A lysine on a helix of the Rad60/SUMO-like domain-containing protein from Kwoniella meets three residues of a single antibody loop. The antibody is an Fv, numbered sequentially along each chain. All structures here are computed, and every statement about binding is a prediction drawn from them rather than a measurement.

Target: MSASDSDSEPELLIEIQPTDGKAQMPFKVLPTTKFSKIFTAYEDRLNVDKGSYKYMYNGARIHRDGDSTPKMSEFKIGRQYVVEANLEQLGG

Starting design: VH: EVQLVESGAEVKKPGSSVKVSCKASGGSISSYGFSWVRQAPGQGLEWMGGILPISGTTNYAQKFQGRVTITADRSTSTVYMELSGLRSEDTAVYYCARDNNPFSYIAFDLWGRGTLVTVSS VL: QSVLTQPPSASGTPGQRVTISCSGSSSILNISIFYWYQQLPGTAPKLLIYRNDERPSGVPDRFSGSKSGTSASLAISGLRSEDEADYYCATWDDSLFAVVFGGGTKLTVL

Here is the predicted structure of the unmutated complex.
Amino acid sequence: MSASDSDSEPELLIEIQPTDGKAQMPFKVLPTTKFSKIFTAYEDRLNVDKGSYKYMYNGARIHRDGDSTPKMSEFKIGRQYVVEANLEQLGG
Amino acid sequence: EVQLVESGAEVKKPGSSVKVSCKASGGSISSYGFSWVRQAPGQGLEWMGGILPISGTTNYAQKFQGRVTITADRSTSTVYMELSGLRSEDTAVYYCARDNNPFSYIAFDLWGRGTLVTVSS
Amino acid sequence: QSVLTQPPSASGTPGQRVTISCSGSSSILNISIFYWYQQLPGTAPKLLIYRNDERPSGVPDRFSGSKSGTSASLAISGLRSEDEADYYCATWDDSLFAVVFGGGTKLTVL
Repeated sequence: MSASDSDSEPELLIEIQPTDGKAQMPFKVLPTTKFSKIFTAYEDRLNVDKGSYKYMYNGARIHRDGDSTPKMSEFKIGRQYVVEANLEQLGG
Repeated sequence: EVQLVESGAEVKKPGSSVKVSCKASGGSISSYGFSWVRQAPGQGLEWMGGILPISGTTNYAQKFQGRVTITADRSTSTVYMELSGLRSEDTAVYYCARDNNPFSYIAFDLWGRGTLVTVSS
Repeated sequence: QSVLTQPPSASGTPGQRVTISCSGSSSILNISIFYWYQQLPGTAPKLLIYRNDERPSGVPDRFSGSKSGTSASLAISGLRSEDEADYYCATWDDSLFAVVFGGGTKLTVL
């Protein structure tokens, strides 16, 4: 009953798609949810070091620790977006 | 002051079920993830499972698969844990624990005071 | 397979520095993020260290966390009698698809 569920709450889908071969992961989010919470949850599920990824949408960086939300990036409810997780190549 | 208020202590017979509630004060539970963690007398902490109320997603530790059910009621801001087929080794304090990230049930920044469940033989 | 191993006890005197180790099994791939909890006698656990080295609001800066590979360390400097508690490390174990806790370390302040 996917149509009934989507009618009861605003939702949009953000898929985190890594470029390093790790698992992609979809998130059902509210437009007001901070991206930092999405990225933190992704990183915790993969158990990766803080700062492992740079997040990109349409060639623009979404800062991992910022306060930006999908609403501020004009993501619309009822749509699906892909945010790319690029491995940071900063030397240890 | 934000709190997780758990239901009271219970004494149960072997083979029965228990359902523990955890009422969150201070806002929508959809802003958080929740887990249940138990602690047998004199023992360490044991994760039982978690729920993300925003999506309804649940995950249970393998040890409890088939015996535990975790649910959330957003209208009353309450999370529940039901454990069936109780045995004496299920005697423990059962904690609800909150994650400040609605997509995670891993890092617990707020805990209930615990619910003692005693399974008497 | 052992998941997280902590020493069962640790001790120190007031004012000293104490460390508590948490060793992950080498068979657990990608252990990188650790959490620490303090449990005072008769109370619920409290988050002490978030994601390896961050202190939640209200946690004194004499508590610090660090990690090296699949191991983590909690350090308590300026030890006080109120630090006498059980300390647990935790992580997400992807092979078990579960949160796992270390066995706990009972800290005694002499």

That lysine, K37, hydrogen-bonds with heavy-chain N100 and N101, while heavy-chain F103 lies against it and the target's F27, V29, T33 and I38. The light chain faces a polar stretch including D44, N47 and D49.

## Round 1: light-chain R51E

Light-chain R51, in CDR-L2, rests against the target's T40 and forms salt bridges with E43 and D44, though it also lies near R64. The R51E variant's predicted affinity falls sharply, and no reliable pose emerges. Glutamate probably turns attraction to the two acids into repulsion. The starting design remains the working design.

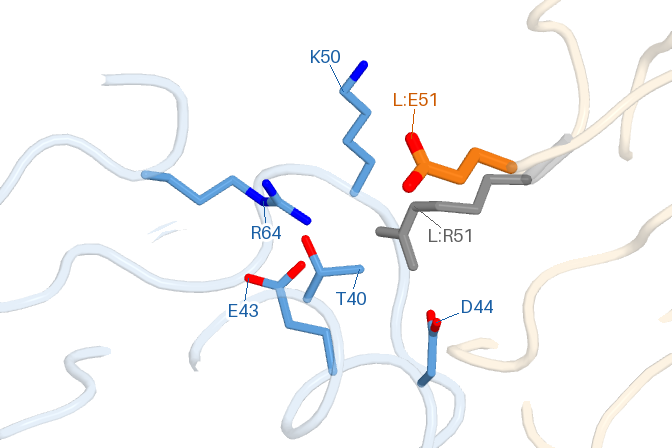
Light-chain R51E, overlaid on the earlier pose, near T40, E43, D44, K50 and R64, with the old side chain gray, the new orange and the target blue. Only one of the repeated predictions is pictured each time, with dashes for its possible hydrogen bonds; the discussion ignores those that don't recur across predictions.

## Round 2: light-chain D94S

Light-chain D94, in CDR-L3, only grazes the target's R45. With D94S in place, the binder is predicted to outbind the working design, and the mutation is kept.

Serine makes no lasting contact, but the pose shifts. Heavy-chain F103 reaches A41 and light-chain N30 settles against N47, while light-chain S32 and I33 lose hydrogen bonds. The benefit may come from this reseating.

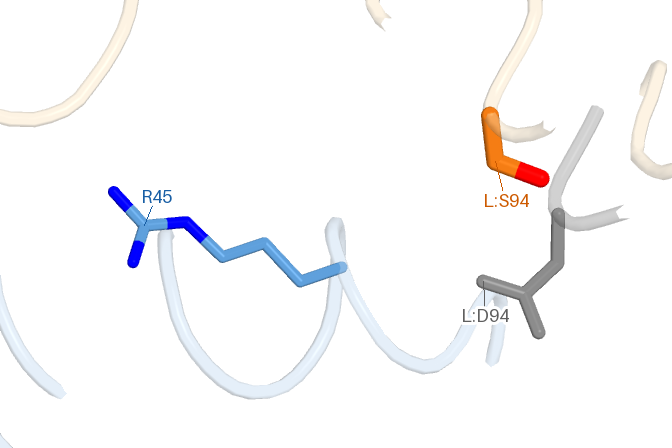
Light-chain D94S near the target's R45.

## Round 3: heavy-chain S28A

Heavy-chain S28, in CDR-H1, has no stable contact with the target. The S28A variant is predicted to bind about as strongly as the working design. Alanine makes no lasting contact either, so the hydroxyl seems dispensable. The mutation is not adopted.

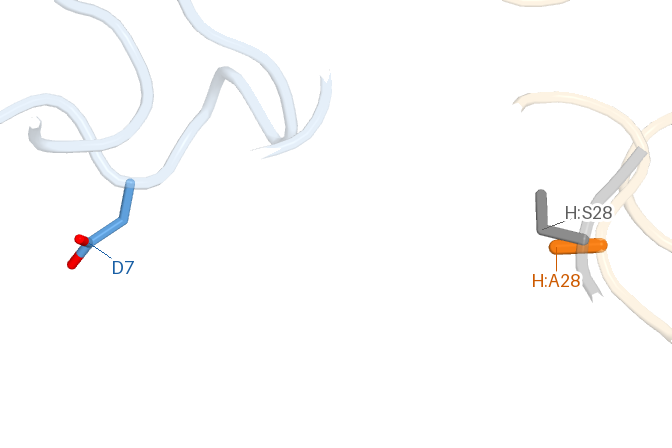
Heavy-chain S28A with the target's D7.

## Round 4: heavy-chain S30I+L52I

Heavy-chain S30, in CDR-H1, brushes the target's L30, and L52, in CDR-H2, brushes R45. For predicted binding, S30I+L52I is beneficial, and both mutations are carried forward.

I30 now packs against the target's leucine, a plausible hydrophobic gain, while I52 still only skims R45. This round cannot divide the credit between them.

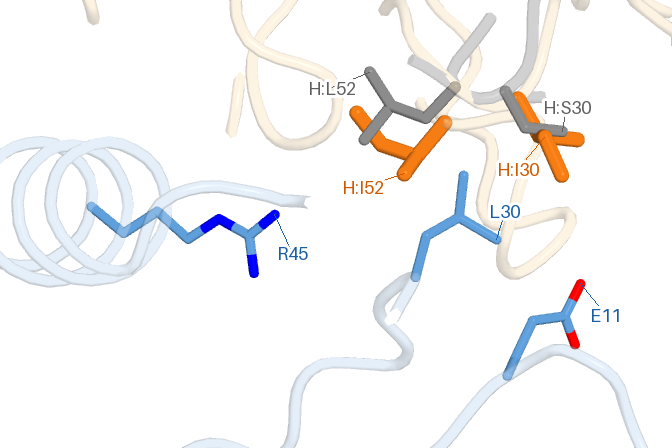
Heavy-chain S30I+L52I with the target's E11, L30 and R45.

## Round 5: heavy-chain S55Y

Heavy-chain S55, in CDR-H2, sits just within reach of the target's K28. The S55Y variant's computed affinity decreases, so serine stays.

Tyrosine lies against K28 and hydrogen-bonds to its backbone. The pose shifts, however, and heavy-chain I54 gains a backbone hydrogen bond to K28 while losing contact with E11. The ring may cost more in overall fit than the new bonds repay.

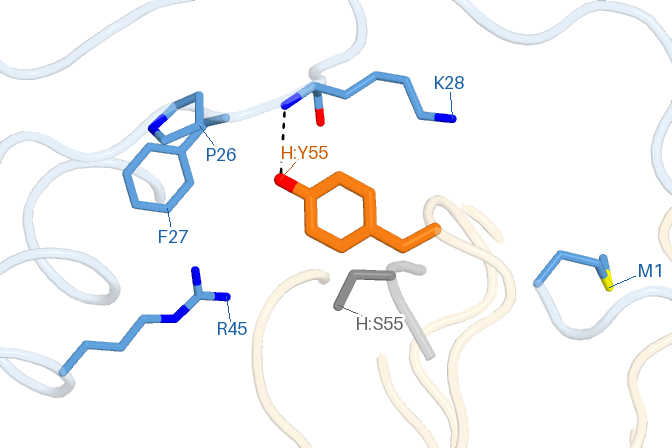
Heavy-chain S55Y with the target's M1, P26, F27, K28 and R45.

## Round 6: light-chain F97E

Light-chain F97, in CDR-L3, initially lay against the target's R45 but now has no persistent contact. With F97E in place, the binder is expected to underperform the working design, and the mutation is dropped. Glutamate also stays clear of the target, so the contacts leave the loss unexplained.

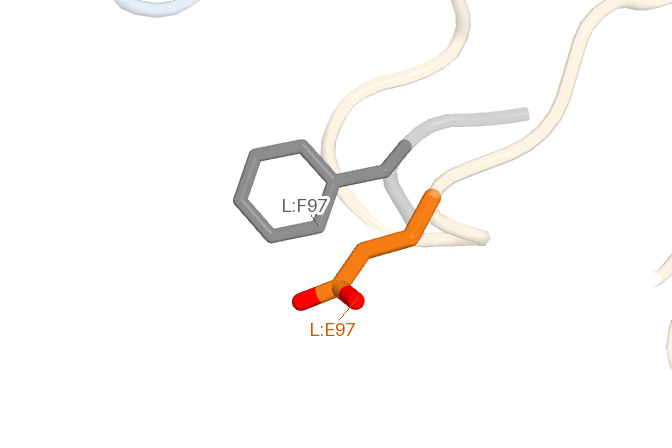
Light-chain F97E, with no target residue near enough to draw.

## Round 7: light-chain S32R

Light-chain S32, in CDR-L1, hydrogen-bonds to the target's N47. The S32R variant is predicted to bind more strongly and becomes the working design.

Arginine hydrogen-bonds to both the backbone and side chain of N47, lies along N47 and V48, and forms a salt bridge with D49. Light-chain S94 gains contact with N47, while I33 loses contact with D44. A long side chain with a positive tip seems well matched to this loop, pairing with its acid while covering the residues before it.

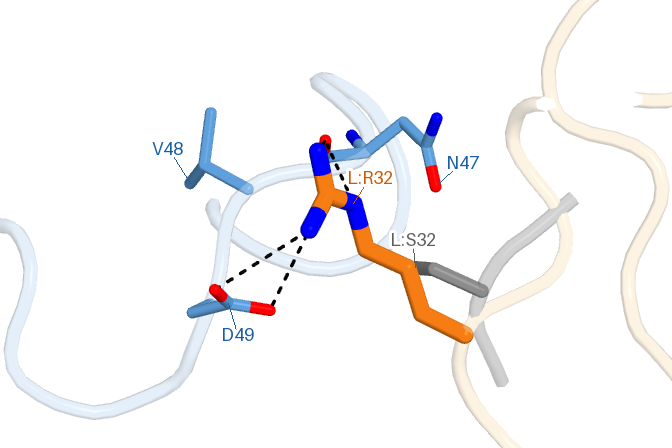
Light-chain S32R with the target's N47, V48 and D49.

## Round 8: heavy-chain N100W

Heavy-chain N100, in CDR-H3, makes a backbone hydrogen bond to the target's K37. For modelled binding, N100W is essentially inconsequential, and asparagine is retained. Tryptophan keeps the bond and adds packing against K37. The backbone probably does the useful work here, which would explain why such different side chains serve alike.

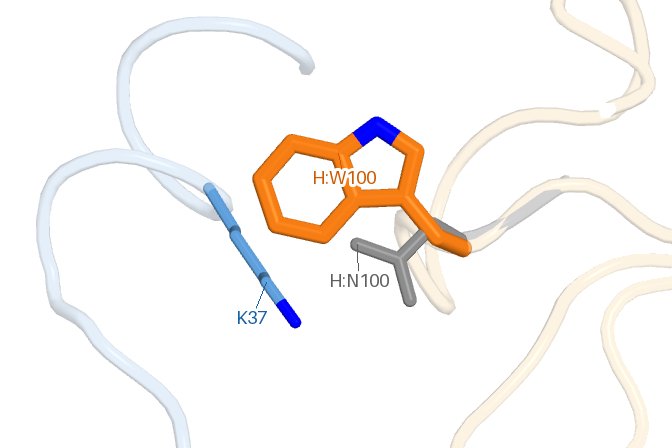
Heavy-chain N100W beside the target's K37.

## Round 9: heavy-chain P102H

Heavy-chain P102, in CDR-H3, lightly touches the target's T33 and K37. The P102H variant's predicted affinity drops steeply, and the mutation is rejected. The complex has no dependable pose. Proline restricts the backbone, so it may hold its neighbours N101 and F103 in position; histidine may also be too bulky.

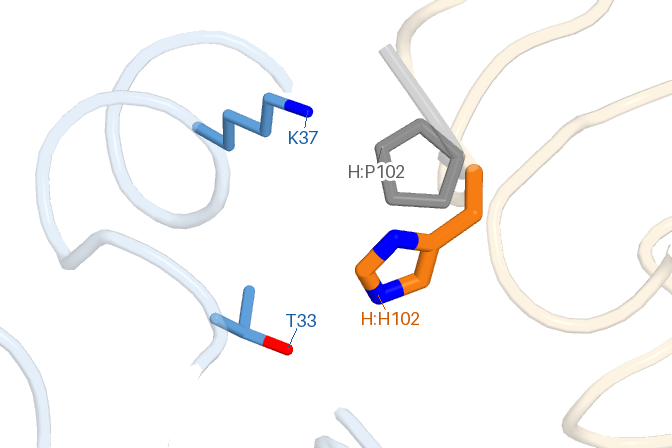
Heavy-chain P102H near the target's T33 and K37.

## Round 10: heavy-chain I54V+N101L

Heavy-chain I54, in CDR-H2, nestles against the target's E11, K28, V29 and L30. N101, in CDR-H3, rests on K37 and hydrogen-bonds to its backbone. With I54V+N101L in place, the binder is predicted to fall far short of the working design, and neither mutation is kept.

No convincing pose remains. Valine offers less packing surface and leucine has no hydrogen-bonding side chain, so either or both could be responsible.

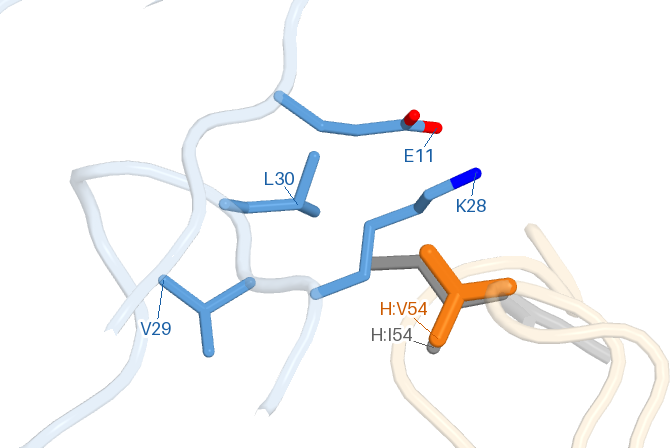
Heavy-chain I54V, overlaid on the earlier pose, with the target's E11, K28, V29 and L30.

## Round 11: light-chain R32N+W92Y

Light-chain R32 spans the target's N47, V48 and D49, and W92, in CDR-L3, hydrogen-bonds to the backbone of D44. The R32N+W92Y variant is expected to bind less strongly than the working design and is set aside.

N32 retains only a hydrogen bond to D49, Y92 merely grazes D44, R45 and N47, and light-chain S94 loses N47. Both mutated positions give up interactions, so neither can be blamed alone.

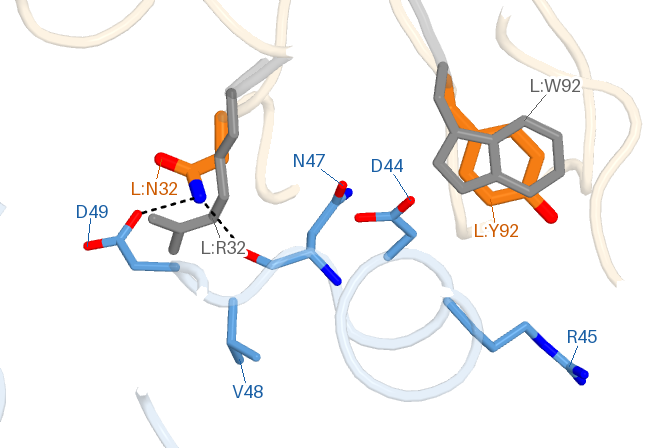
Light-chain R32N+W92Y with the target's D44, R45, N47, V48 and D49.

## Round 12: light-chain Y35D

Light-chain Y35, in CDR-L1, began with a hydrogen bond to the target's D44 but now makes no consistent contact. For predicted binding, Y35D is very harmful, and tyrosine stays. The pose becomes uncertain. Lost contacts cannot explain this, but aspartate may repel D44, or the missing ring may have supported nearby loops.

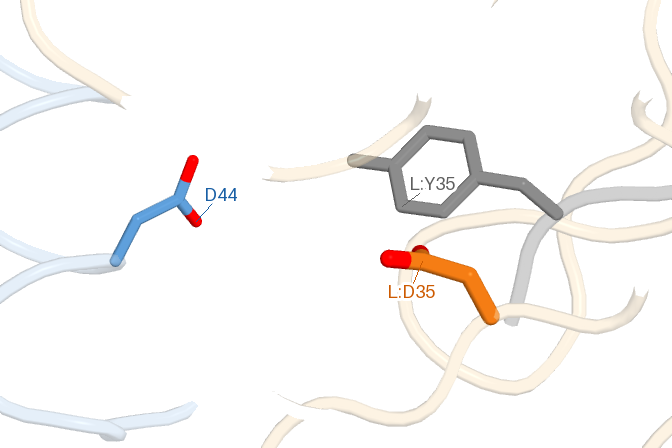
Light-chain Y35D near the target's D44.

## Round 13: light-chain R32Q

Light-chain R32 still holds the target's N47, V48 and D49. The R32Q variant's modelled affinity decreases, so arginine remains.

Glutamine leans on N47 without the hydrogen bonds or salt bridge, and light-chain S94 again loses N47. Taken with serine and asparagine, this suggests that polarity alone cannot replace arginine's reach and charge.

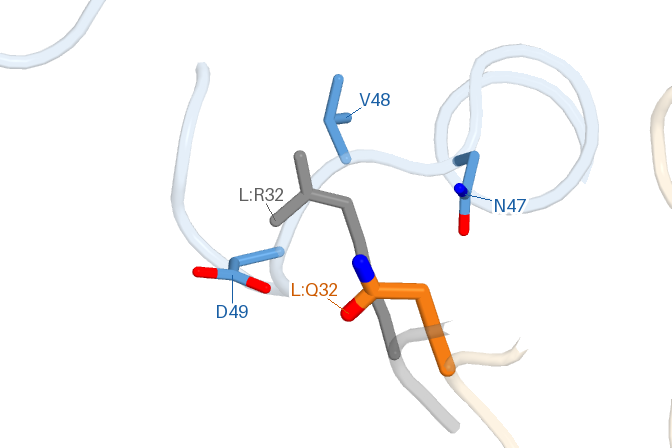
Light-chain R32Q with the target's N47, V48 and D49.

## Round 14: heavy-chain N101D

Heavy-chain N101 lies against the target's K37 and bonds to its backbone. With N101D in place, the binder is predicted to underperform the working design by a wide margin, and the mutation is discarded.

No trustworthy pose is found, despite the prospect of pairing an acid with lysine. Asparagine's amide probably donates a hydrogen bond to the backbone carbonyl, which neither aspartate nor the leucine of round 10 can do.

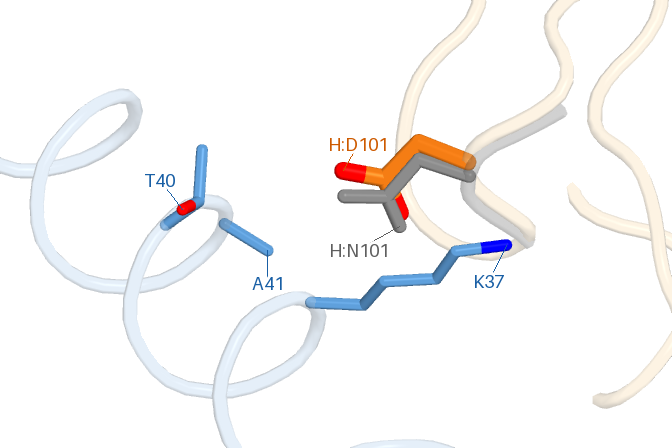
Heavy-chain N101D with the target's K37, T40 and A41.

## Round 15: light-chain N30G

Light-chain N30, in CDR-L1, sits against the target's N47. The N30G variant is predicted to bind far less strongly than the working design and is not retained. Glycine hardly reaches N47. Besides removing that packing, it may loosen the loop that presents R32.

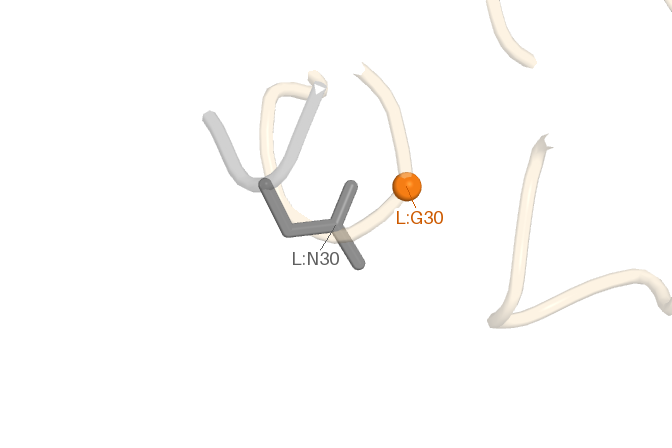
Light-chain N30G, with the old binder overlaid on the new pose and no target residue near enough to draw.

## Round 16: heavy-chain I52L

Heavy-chain I52 has only a glancing contact with the target's R45, and I52L restores the original residue. For computed binding, the mutation is harmful, so isoleucine stays.

Leucine skims R45 just as lightly, but light-chain S94 loses N47. The advantage of isoleucine is therefore probably indirect, perhaps through loop shape. This suggests that L52I contributed in round 4, although S30I remains untested alone.

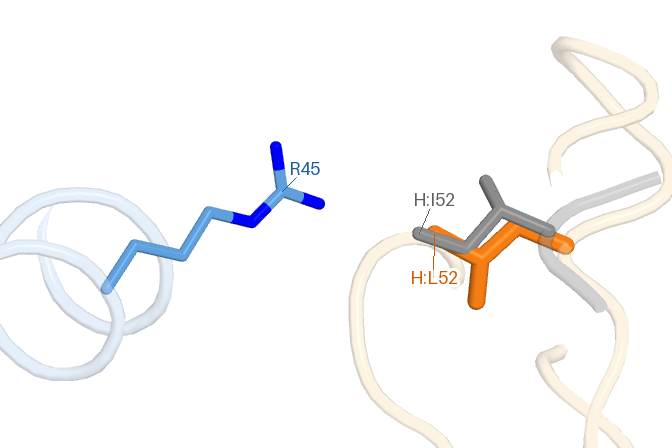
Heavy-chain I52L near the target's R45.

## The resulting design

The best design is that of round 7, carrying heavy-chain S30I+L52I and light-chain S32R+D94S. It is predicted to bind far better than the starting design, with a confidently modelled interface.

Final design: VH: EVQLVESGAEVKKPGSSVKVSCKASGGSIISYGFSWVRQAPGQGLEWMGGIIPISGTTNYAQKFQGRVTITADRSTSTVYMELSGLRSEDTAVYYCARDNNPFSYIAFDLWGRGTLVTVSS VL: QSVLTQPPSASGTPGQRVTISCSGSSSILNIRIFYWYQQLPGTAPKLLIYRNDERPSGVPDRFSGSKSGTSASLAISGLRSEDEADYYCATWDSSLFAVVFGGGTKLTVL

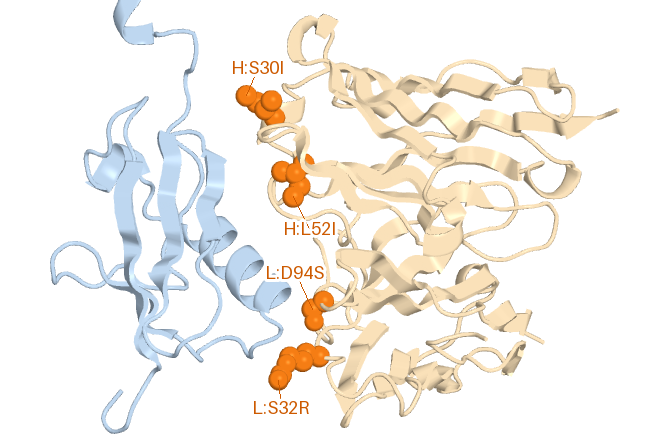
The final complex, with the target pale blue, the binder pale orange and the side chains that differ from the start as orange spheres.

## What the target asks of a binder

At the target's K37, the predictions favor a neutral amide at heavy-chain 101 and proline at 102, while 100 tolerates a large ring. Heavy-chain F103 covers the adjoining hydrophobic patch, though it is never varied. Isoleucines at heavy-chain 30 and 54 supply nonpolar packing around the target's L30, and isoleucine is preferred to leucine at 52.

On the polar side, the predictions favor arginines at light-chain 51 and 32, facing D44 and D49, with light-chain N30 and S94 against N47. Light-chain W92, bonded to the backbone of D44, is prudent to keep.

They disfavor acids at light-chain 35, 51, 94 and 97 and at heavy-chain 101, along with glycine at light-chain 30, histidine at heavy-chain 102 and tyrosine at heavy-chain 55. Added contacts do not guarantee better predicted binding, and residues with little direct contact can still matter.